Designing a minibinder against an archaeal Alba protein

The target is Alba, a DNA/RNA-binding protein from a Candidatus Bathyarchaeota archaeon.

Target sequence: MGSQLDTIKVGKKEVWAYVTACITSFNSGCKELTIRARGDAISKAVDVVNSLERSFLKKIDIKDIKISSDELEDGDKKIWKSAIEIRIAIS

The starting binder has 89 residues: SLEEMKEEDLAFIYAFRQALARNAENVTAENLRNIIDMVRDMRKKFLKAIGEEGEVDADDLIDLEGMSVRELYKLLMRIMNKFEARLLQ

The predicted pose of the binder on its target:
Amino acid sequence: MGSQLDTIKVGKKEVWAYVTACITSFNSGCKELTIRARGDAISKAVDVVNSLERSFLKKIDIKDIKISSDELEDGDKKIWKSAIEIRIAIS
Amino acid sequence: SLEEMKEEDLAFIYAFRQALARNAENVTAENLRNIIDMVRDMRKKFLKAIGEEGEVDADDLIDLEGMSVRELYKLLMRIMNKFEARLLQ
Repeated sequence: MGSQLDTIKVGKKEVWAYVTACITSFNSGCKELTIRARGDAISKAVDVVNSLERSFLKKIDIKDIKISSDELEDGDKKIWKSAIEIRIAIS
Repeated sequence: SLEEMKEEDLAFIYAFRQALARNAENVTAENLRNIIDMVRDMRKKFLKAIGEEGEVDADDLIDLEGMSVRELYKLLMRIMNKFEARLLQ
């Protein structure tokens, strides 16, 4: 029961939209979430976690941070994008 | 789209109201200042999106520094209630 409901993919929306998604999941009883982002969205993913730590009313615990490089196709060529996965929990 | 923006802004308001109701004992002034800053930013961006960026609310001008938890909580509720009403128009 944890795949789609416990993963937040950070994209082009504002930081607070992802913060809202996290809080909504925690309010519903979820205890752990994974925040994923690629390329330019990585800074925003960190901003989401930091905003939660400052604004959410339970302590946020960062359980794991993984970085990787994803291969993507852009037309006829392959490109590489940095990626991050941040696993967080409330206590 | 504008409708998606309204839905997202309303979802934010509802999520934080619920979190605050469940965790009132743990609320700090720093928590409340950060939430107020986020709501102010959302309202500014919403007003810009509908061409009303020049609209100013006195509650957006209140200096948060030095305010007690009780004062910040009341301000946040007032700001959220006003913004929700605006989003539902």

The site on the target includes the helical residues Trp16, Ala17, Val19, Thr20, Ile23, Thr24, Asn27, Ser51, Arg54 and Ser55, and the loop residues Lys13, Glu14, Phe56 and Leu57. The binder faces it with its first two helices and the loop between them.

Each trial makes replacements in the best binder so far, called the template. All structures and binding changes here come from a model's predictions, not from measurements.

1. How does p.Phe12His + p.Ala19Ile + p.Leu20Phe compare with the template in affinity? Prediction: it falls far short. In the template's first helix, Phe12 rests on target Trp16 and Thr20, Ala19 on target Phe56, and Leu20 on target Leu57. The variant has no reliable placement on the target. With a more polar ring and two bulkier side chains arriving together, the cause cannot be isolated.

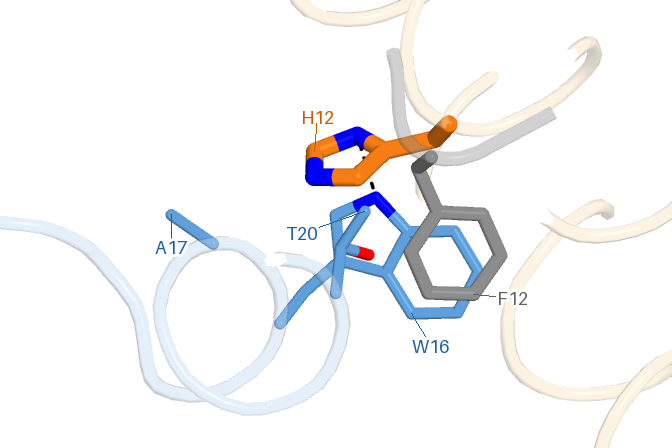
The p.Phe12His replacement near target Trp16, Ala17 and Thr20, with the old side chain gray, the new one orange and target residues blue. Each close-up shows one of several predicted models, with close polar atoms joined by dashes; the text follows the consensus of the predictions, so the two can differ.

2. Does p.Ala15His + p.Asn31Val tend to improve or spoil binding? Prediction: it spoils it badly. Binder Ala15 lies against target Ile23, while Asn31, in the second helix, hydrogen-bonds to the backbone of target Arg54 and touches Leu57. The model cannot settle on a pose for the variant. Histidine may crowd a spot that fits alanine, and valine's side chain cannot form that hydrogen bond.

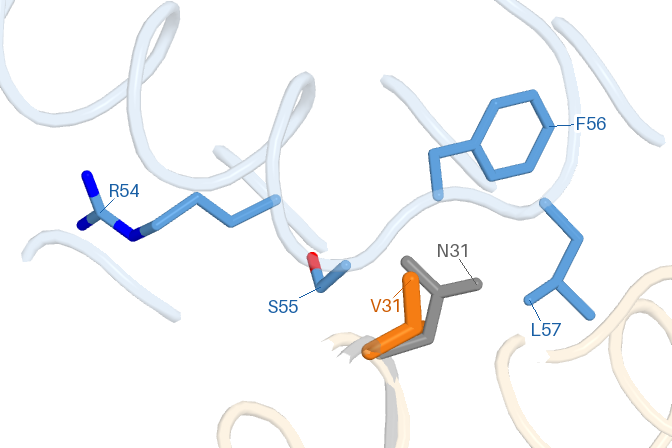
The p.Asn31Val replacement, laid onto the template's pose, near target Arg54 and Leu57.

3. Is p.Ile35Glu + p.Met38Asp an improvement on the template? Prediction: no, a long step backward. Both original residues in the binder's second helix graze target Ser55, and Met38 also brushes Trp16. No dependable pose emerges for the variant. Two acidic groups may be costly where hydrophobic side chains could support the interface or the binder's own fold.

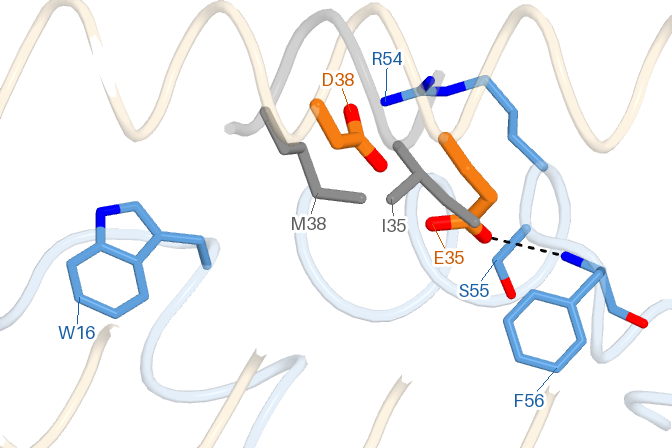
The p.Ile35Glu and p.Met38Asp replacements near target Trp16 and Ser55.

4. Does p.Phe12His + p.Ala19Asn retain, exceed or fall short of the template's binding? Prediction: it roughly retains it. Binder His12 keeps phenylalanine's contacts with target Trp16 and Thr20, reaches Ala17 and hydrogen-bonds to Thr20. Asn19 stays on target Phe56, adding Ile23 and a hydrogen bond to the Ser55 backbone. However, binder Ala15 loses its hold on target Ile23 and Asn27, so gains and losses may cancel.

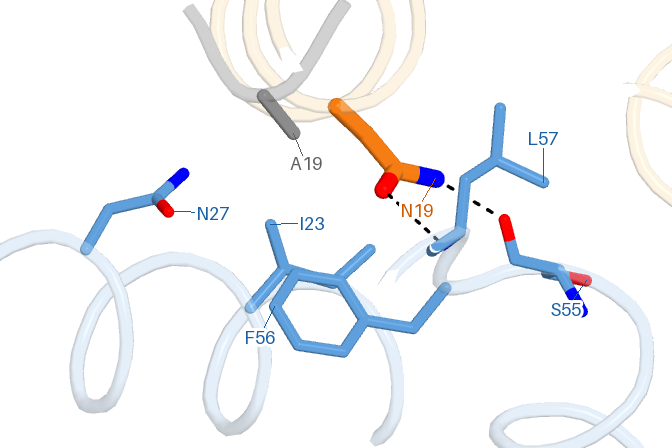
The p.Ala19Asn replacement near target Ile23, Ser55 and Phe56.

5. Is binding diminished with p.Glu8Asp + p.Arg22Lys? Prediction: no, it is enhanced. Both replacements in the first helix preserve charge with a smaller side chain. Binder Asp8 keeps the salt bridge to target Lys13 but gives up glutamate's packing against Lys13 and Trp16. Lys22 keeps the hydrogen bond to the backbone of target Asn27, without arginine's packing there. These contacts do not explain the gain. The variant becomes the template.

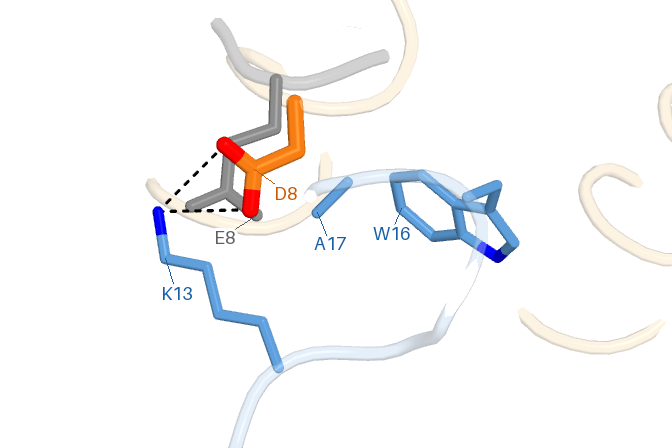
The p.Glu8Asp replacement near target Lys13 and Trp16.

6. How does the affinity of p.Phe12Asp + p.Ile35Asn measure up to the template's? Prediction: it is far weaker. Binder Phe12 covers target Trp16, and Ile35 now sits against target Ser55. With both made polar, the binder's position becomes uncertain. Aspartate has no ring to lay against tryptophan, as phenylalanine and histidine do, though losing the isoleucine could matter as much.

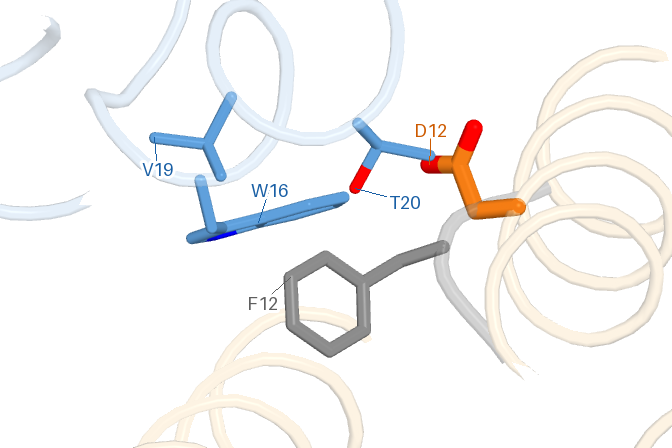
The p.Phe12Asp replacement near target Trp16, Val19 and Thr20.

7. Is p.Phe12Gln + p.Ala15Met + p.Asn23His likely to help or hurt binding? Prediction: it hurts it severely. Along the template's first helix, Phe12 meets target Trp16, Ala15 meets Ile23 and Asn27, and Asn23 meets Leu57 and Lys58. The variant yields no trustworthy pose. Removing the ring at 12 and enlarging position 15 both echo earlier losses, but neither is tested alone.

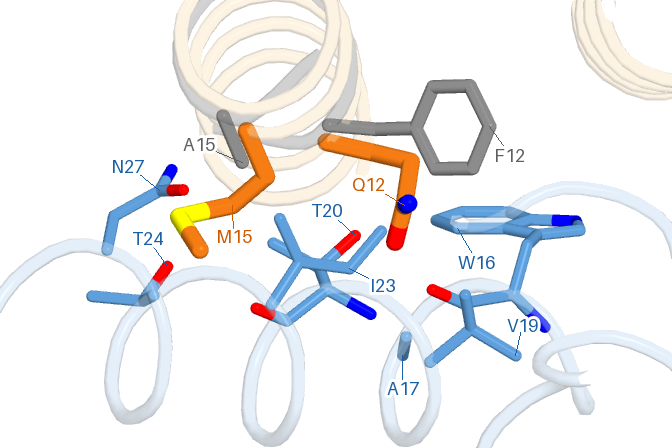
The p.Ala15Met and p.Phe12Gln replacements, laid onto the template's pose, near target Trp16, Thr20, Ile23 and Asn27.

8. Does p.Leu20Phe + p.Lys22Arg improve on the template? Prediction: no, they are roughly equal. Binder Phe20 leans on target Leu57 as leucine does. Arg22 keeps the hydrogen bond to target Asn27 and regains its packing there, while binder Ala19 slips off target Phe56. Since His12 and Phe20 each appear in a neutral variant, the loss in trial 1 may stem from Ile19 or from the combination.

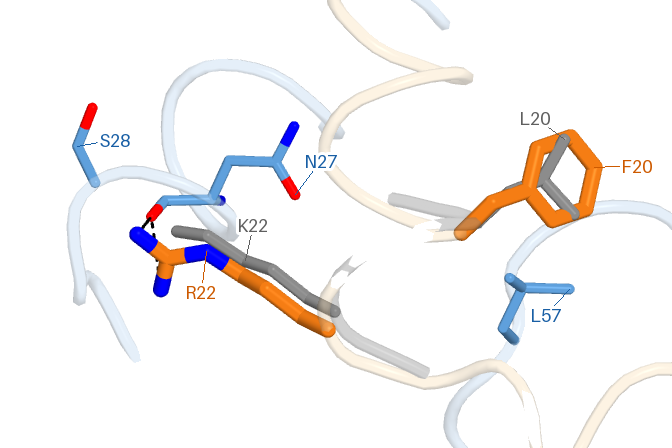
The p.Lys22Arg and p.Leu20Phe replacements near target Asn27 and Leu57.

9. Does p.Leu20Ser + p.Glu30Ile exceed, keep or fall below the template's binding? Prediction: it falls far below. Binder Leu20 contacts target Leu57, whereas Glu30, in the second helix, only skims target Arg54. The variant cannot be placed with confidence. Serine offers little of the hydrophobic bulk that leucine and phenylalanine share, and isoleucine removes a negative charge near the arginine. Either could contribute.

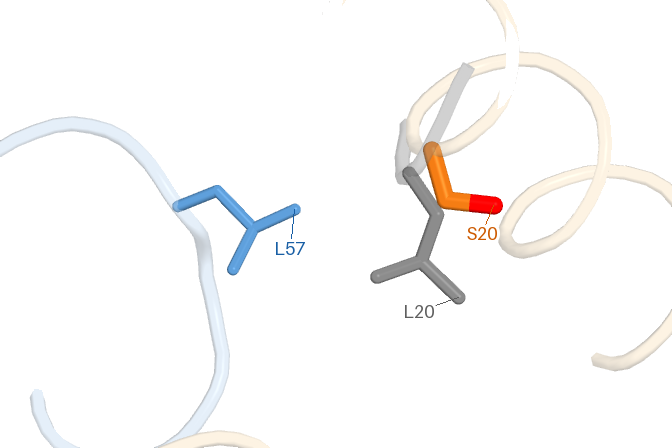
The p.Leu20Ser replacement, laid onto the template's pose, near target Leu57.

10. Does p.Asp9Ala + p.Ala19Val + p.Met42Ala weaken binding? Prediction: no, it strengthens it. Binder Ala9 settles against target Trp16, which aspartate hardly reaches, and Ala42 keeps methionine's contact with that ring. Val19 extends alanine's contact with target Phe56 to Ile23 and Leu57. Better hydrophobic fit plausibly outweighs the costs: binder residues 15 and 22 lose their hydrogen bonds to target Asn27, Leu20 eases off target Leu57, and binder Asp41 approaches the like-charged target Glu14. All three replacements are carried forward.

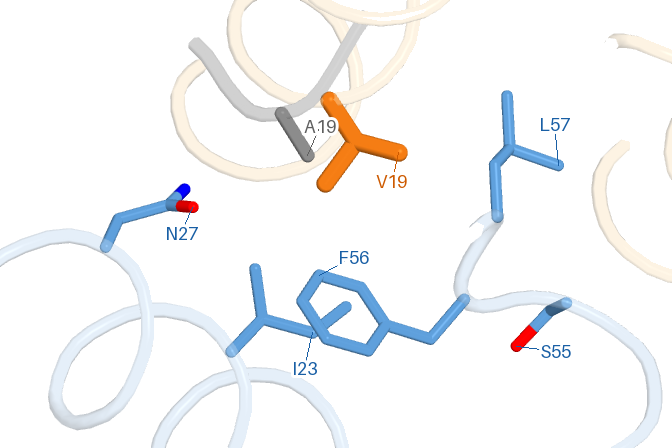
The p.Ala19Val replacement near target Ile23, Phe56 and Leu57.

11. Where does p.Ala9Asp + p.Ala42Asn stand against the template in affinity? Prediction: far behind. Like the alanines, both new side chains touch target Trp16, and Asn42 even hydrogen-bonds to it. Yet binder Asp8 stops packing against target Lys13, and Phe12 leaves target Thr20. The tryptophan seems to prefer nonpolar neighbors here, perhaps because polar groups must shed water to reach it.

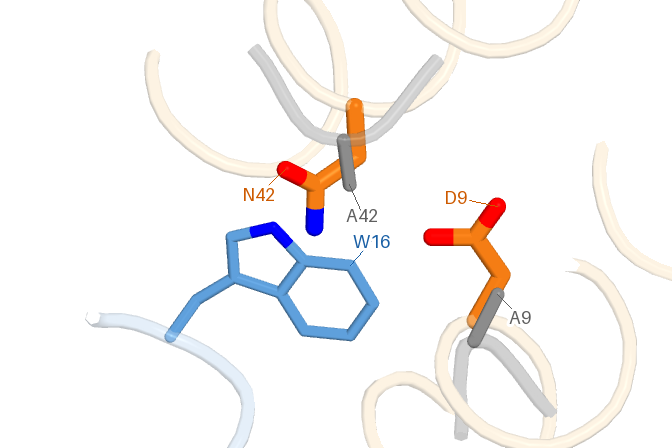
The p.Ala42Asn and p.Ala9Asp replacements near target Trp16.

12. Does p.Ala9Ile + p.Phe12His tend to tighten or loosen the binder's grip on the target? Prediction: it loosens it. Binder Ile9 takes over alanine's contact with target Trp16. His12 keeps phenylalanine's partners, target Trp16 and Thr20, and again hydrogen-bonds to the threonine. Binder Met38 gains target Trp16, but binder Phe16 loses target Val19. The larger residue at 9 may shift the helix, although histidine could share the blame.

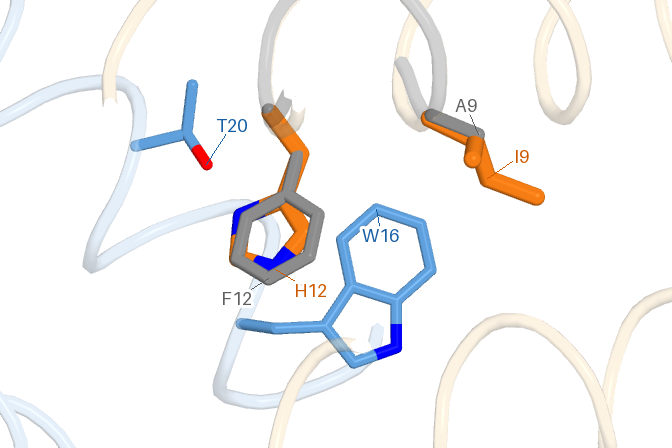
The p.Phe12His and p.Ala9Ile replacements near target Trp16 and Thr20.

13. Is p.Leu20Ala + p.Asn23Gln an advance on the template? Prediction: no, a large step back. Binder Leu20 now only grazes target Leu57, and Ala20 has no lasting contact. Gln23 touches target Leu57 just as asparagine does. So small a change in contacts does not explain the loss. Leucine may help hold the binder in shape, which would also fit trial 9.

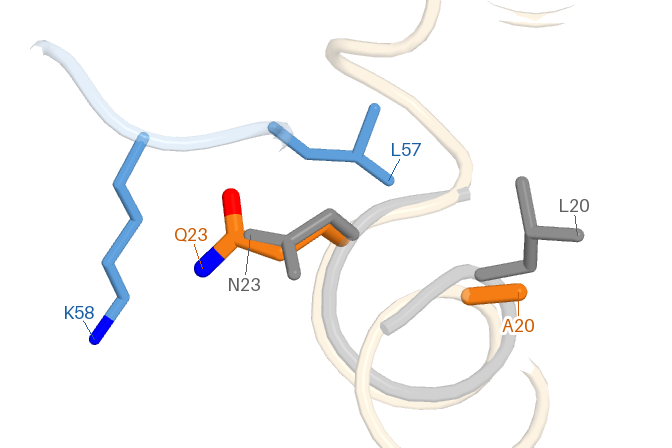
The p.Asn23Gln and p.Leu20Ala replacements near target Leu57 and Lys58.

14. Does p.Ala9Tyr + p.Lys22Met match, surpass or trail the template's binding? Prediction: it trails by a wide margin. Binder Tyr9 still touches target Trp16, and Met22, like lysine, scarcely reaches target Asn27. Elsewhere, binder Asp8 no longer packs against target Lys13, Phe12 loses target Thr20, and Asn31 loses its hydrogen bond to target Arg54. The bulky tyrosine may push the binder out of register, though methionine's part is unresolved.

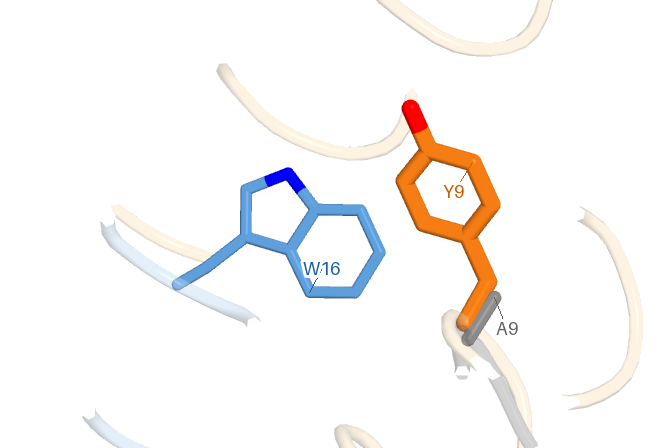
The p.Ala9Tyr replacement near target Trp16.

15. Is binding reduced by p.Asn23Arg + p.Val27Phe + p.Ile35Ala? Prediction: yes, it is reduced. In the template, Asn23 and the loop residue Val27 sit against target Leu57, and Ile35 against target Ser55. All three new side chains make only glancing contacts. Binder Phe16 also trades target Val19, Ile23 and Ser55 for Phe56, suggesting that the altered sizes unseat the center of the interface.

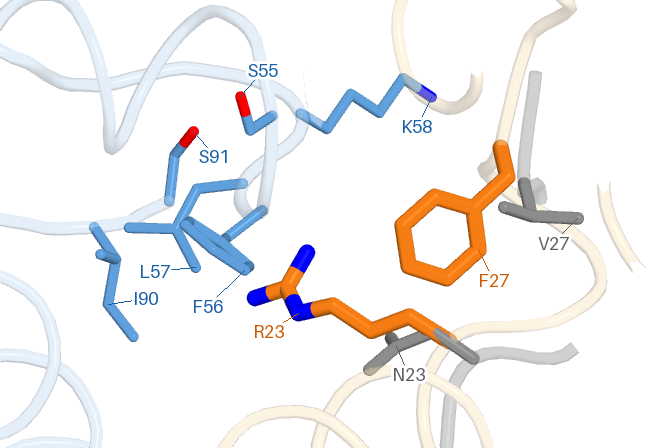
The p.Asn23Arg and p.Val27Phe replacements near target Ser55, Phe56, Leu57 and Lys58.

16. How does p.Val39Ala + p.Ile79Met fare against the template in affinity? Prediction: it outperforms it. Neither position, in the binder's second and third helices respectively, steadily touches the target before or after. However, binder Met38 now packs against target Trp16 and Val19, and Gln18 against target Asn27. Binder Asp41 moves away from target Glu14, while Ala9 leaves target Trp16 and Asn34 loses its hydrogen bond to target Arg54. Repacking within the binder may reposition its helices. Both replacements are kept.

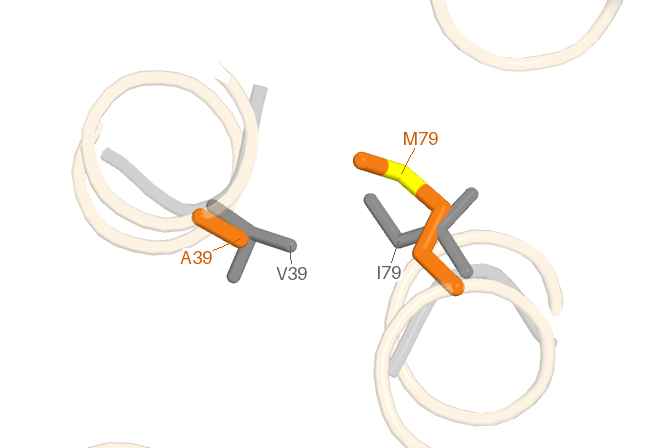
The p.Val39Ala and p.Ile79Met replacements, with no target residue close enough to be drawn.

The best design overall is that of trial 16, carrying p.Glu8Asp + p.Asp9Ala + p.Ala19Val + p.Arg22Lys + p.Val39Ala + p.Met42Ala + p.Ile79Met. It has a confidently modelled interface and is predicted to bind far better than the starting design.

Final sequence: SLEEMKEDALAFIYAFRQVLAKNAENVTAENLRNIIDMARDARKKFLKAIGEEGEVDADDLIDLEGMSVRELYKLLMRMMNKFEARLLQ

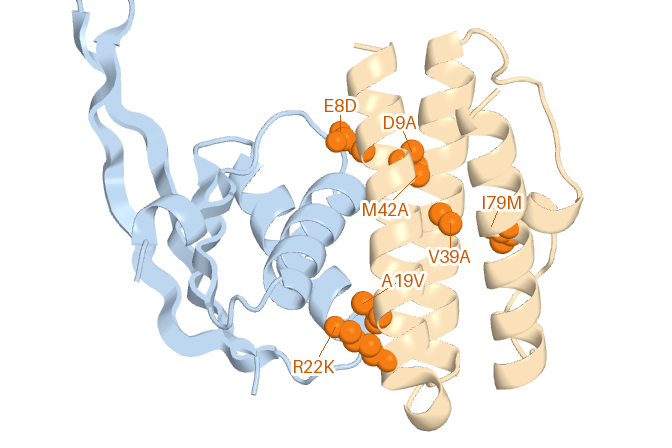
The whole final complex, with the target pale blue, the binder pale orange and side chains that differ from the start as orange spheres.

What does this target want from a binder? Because replacements come in groups, the preferences are inferred, but the predictions favor well-fitted nonpolar cover for two patches. Around target Trp16, that means a ring at binder position 12, hydrophobic Met38, and small alanines at 9 and 42. Across target Val19, Ile23, Phe56 and Leu57, it means small Ala15, aromatic Phe16, and compact valines at 19 and 27. Binder Asn23 and Ile35 complete this patch, with a large hydrophobic residue at 20 as likely support.

Polar contacts line the edges of the final model. Binder Glu4 and Asp8 pair with target Lys13, binder Lys45 pairs with target Glu14, and binder Asn31 hydrogen-bonds to the backbone of target Arg54.

The predictions argue against bulk at binder positions 9 and 15, small residues at 20, and polar ones at 35, 38 and 42. They also discourage giving up the ring at 12, or trading hydrophobic fit for an extra hydrogen bond.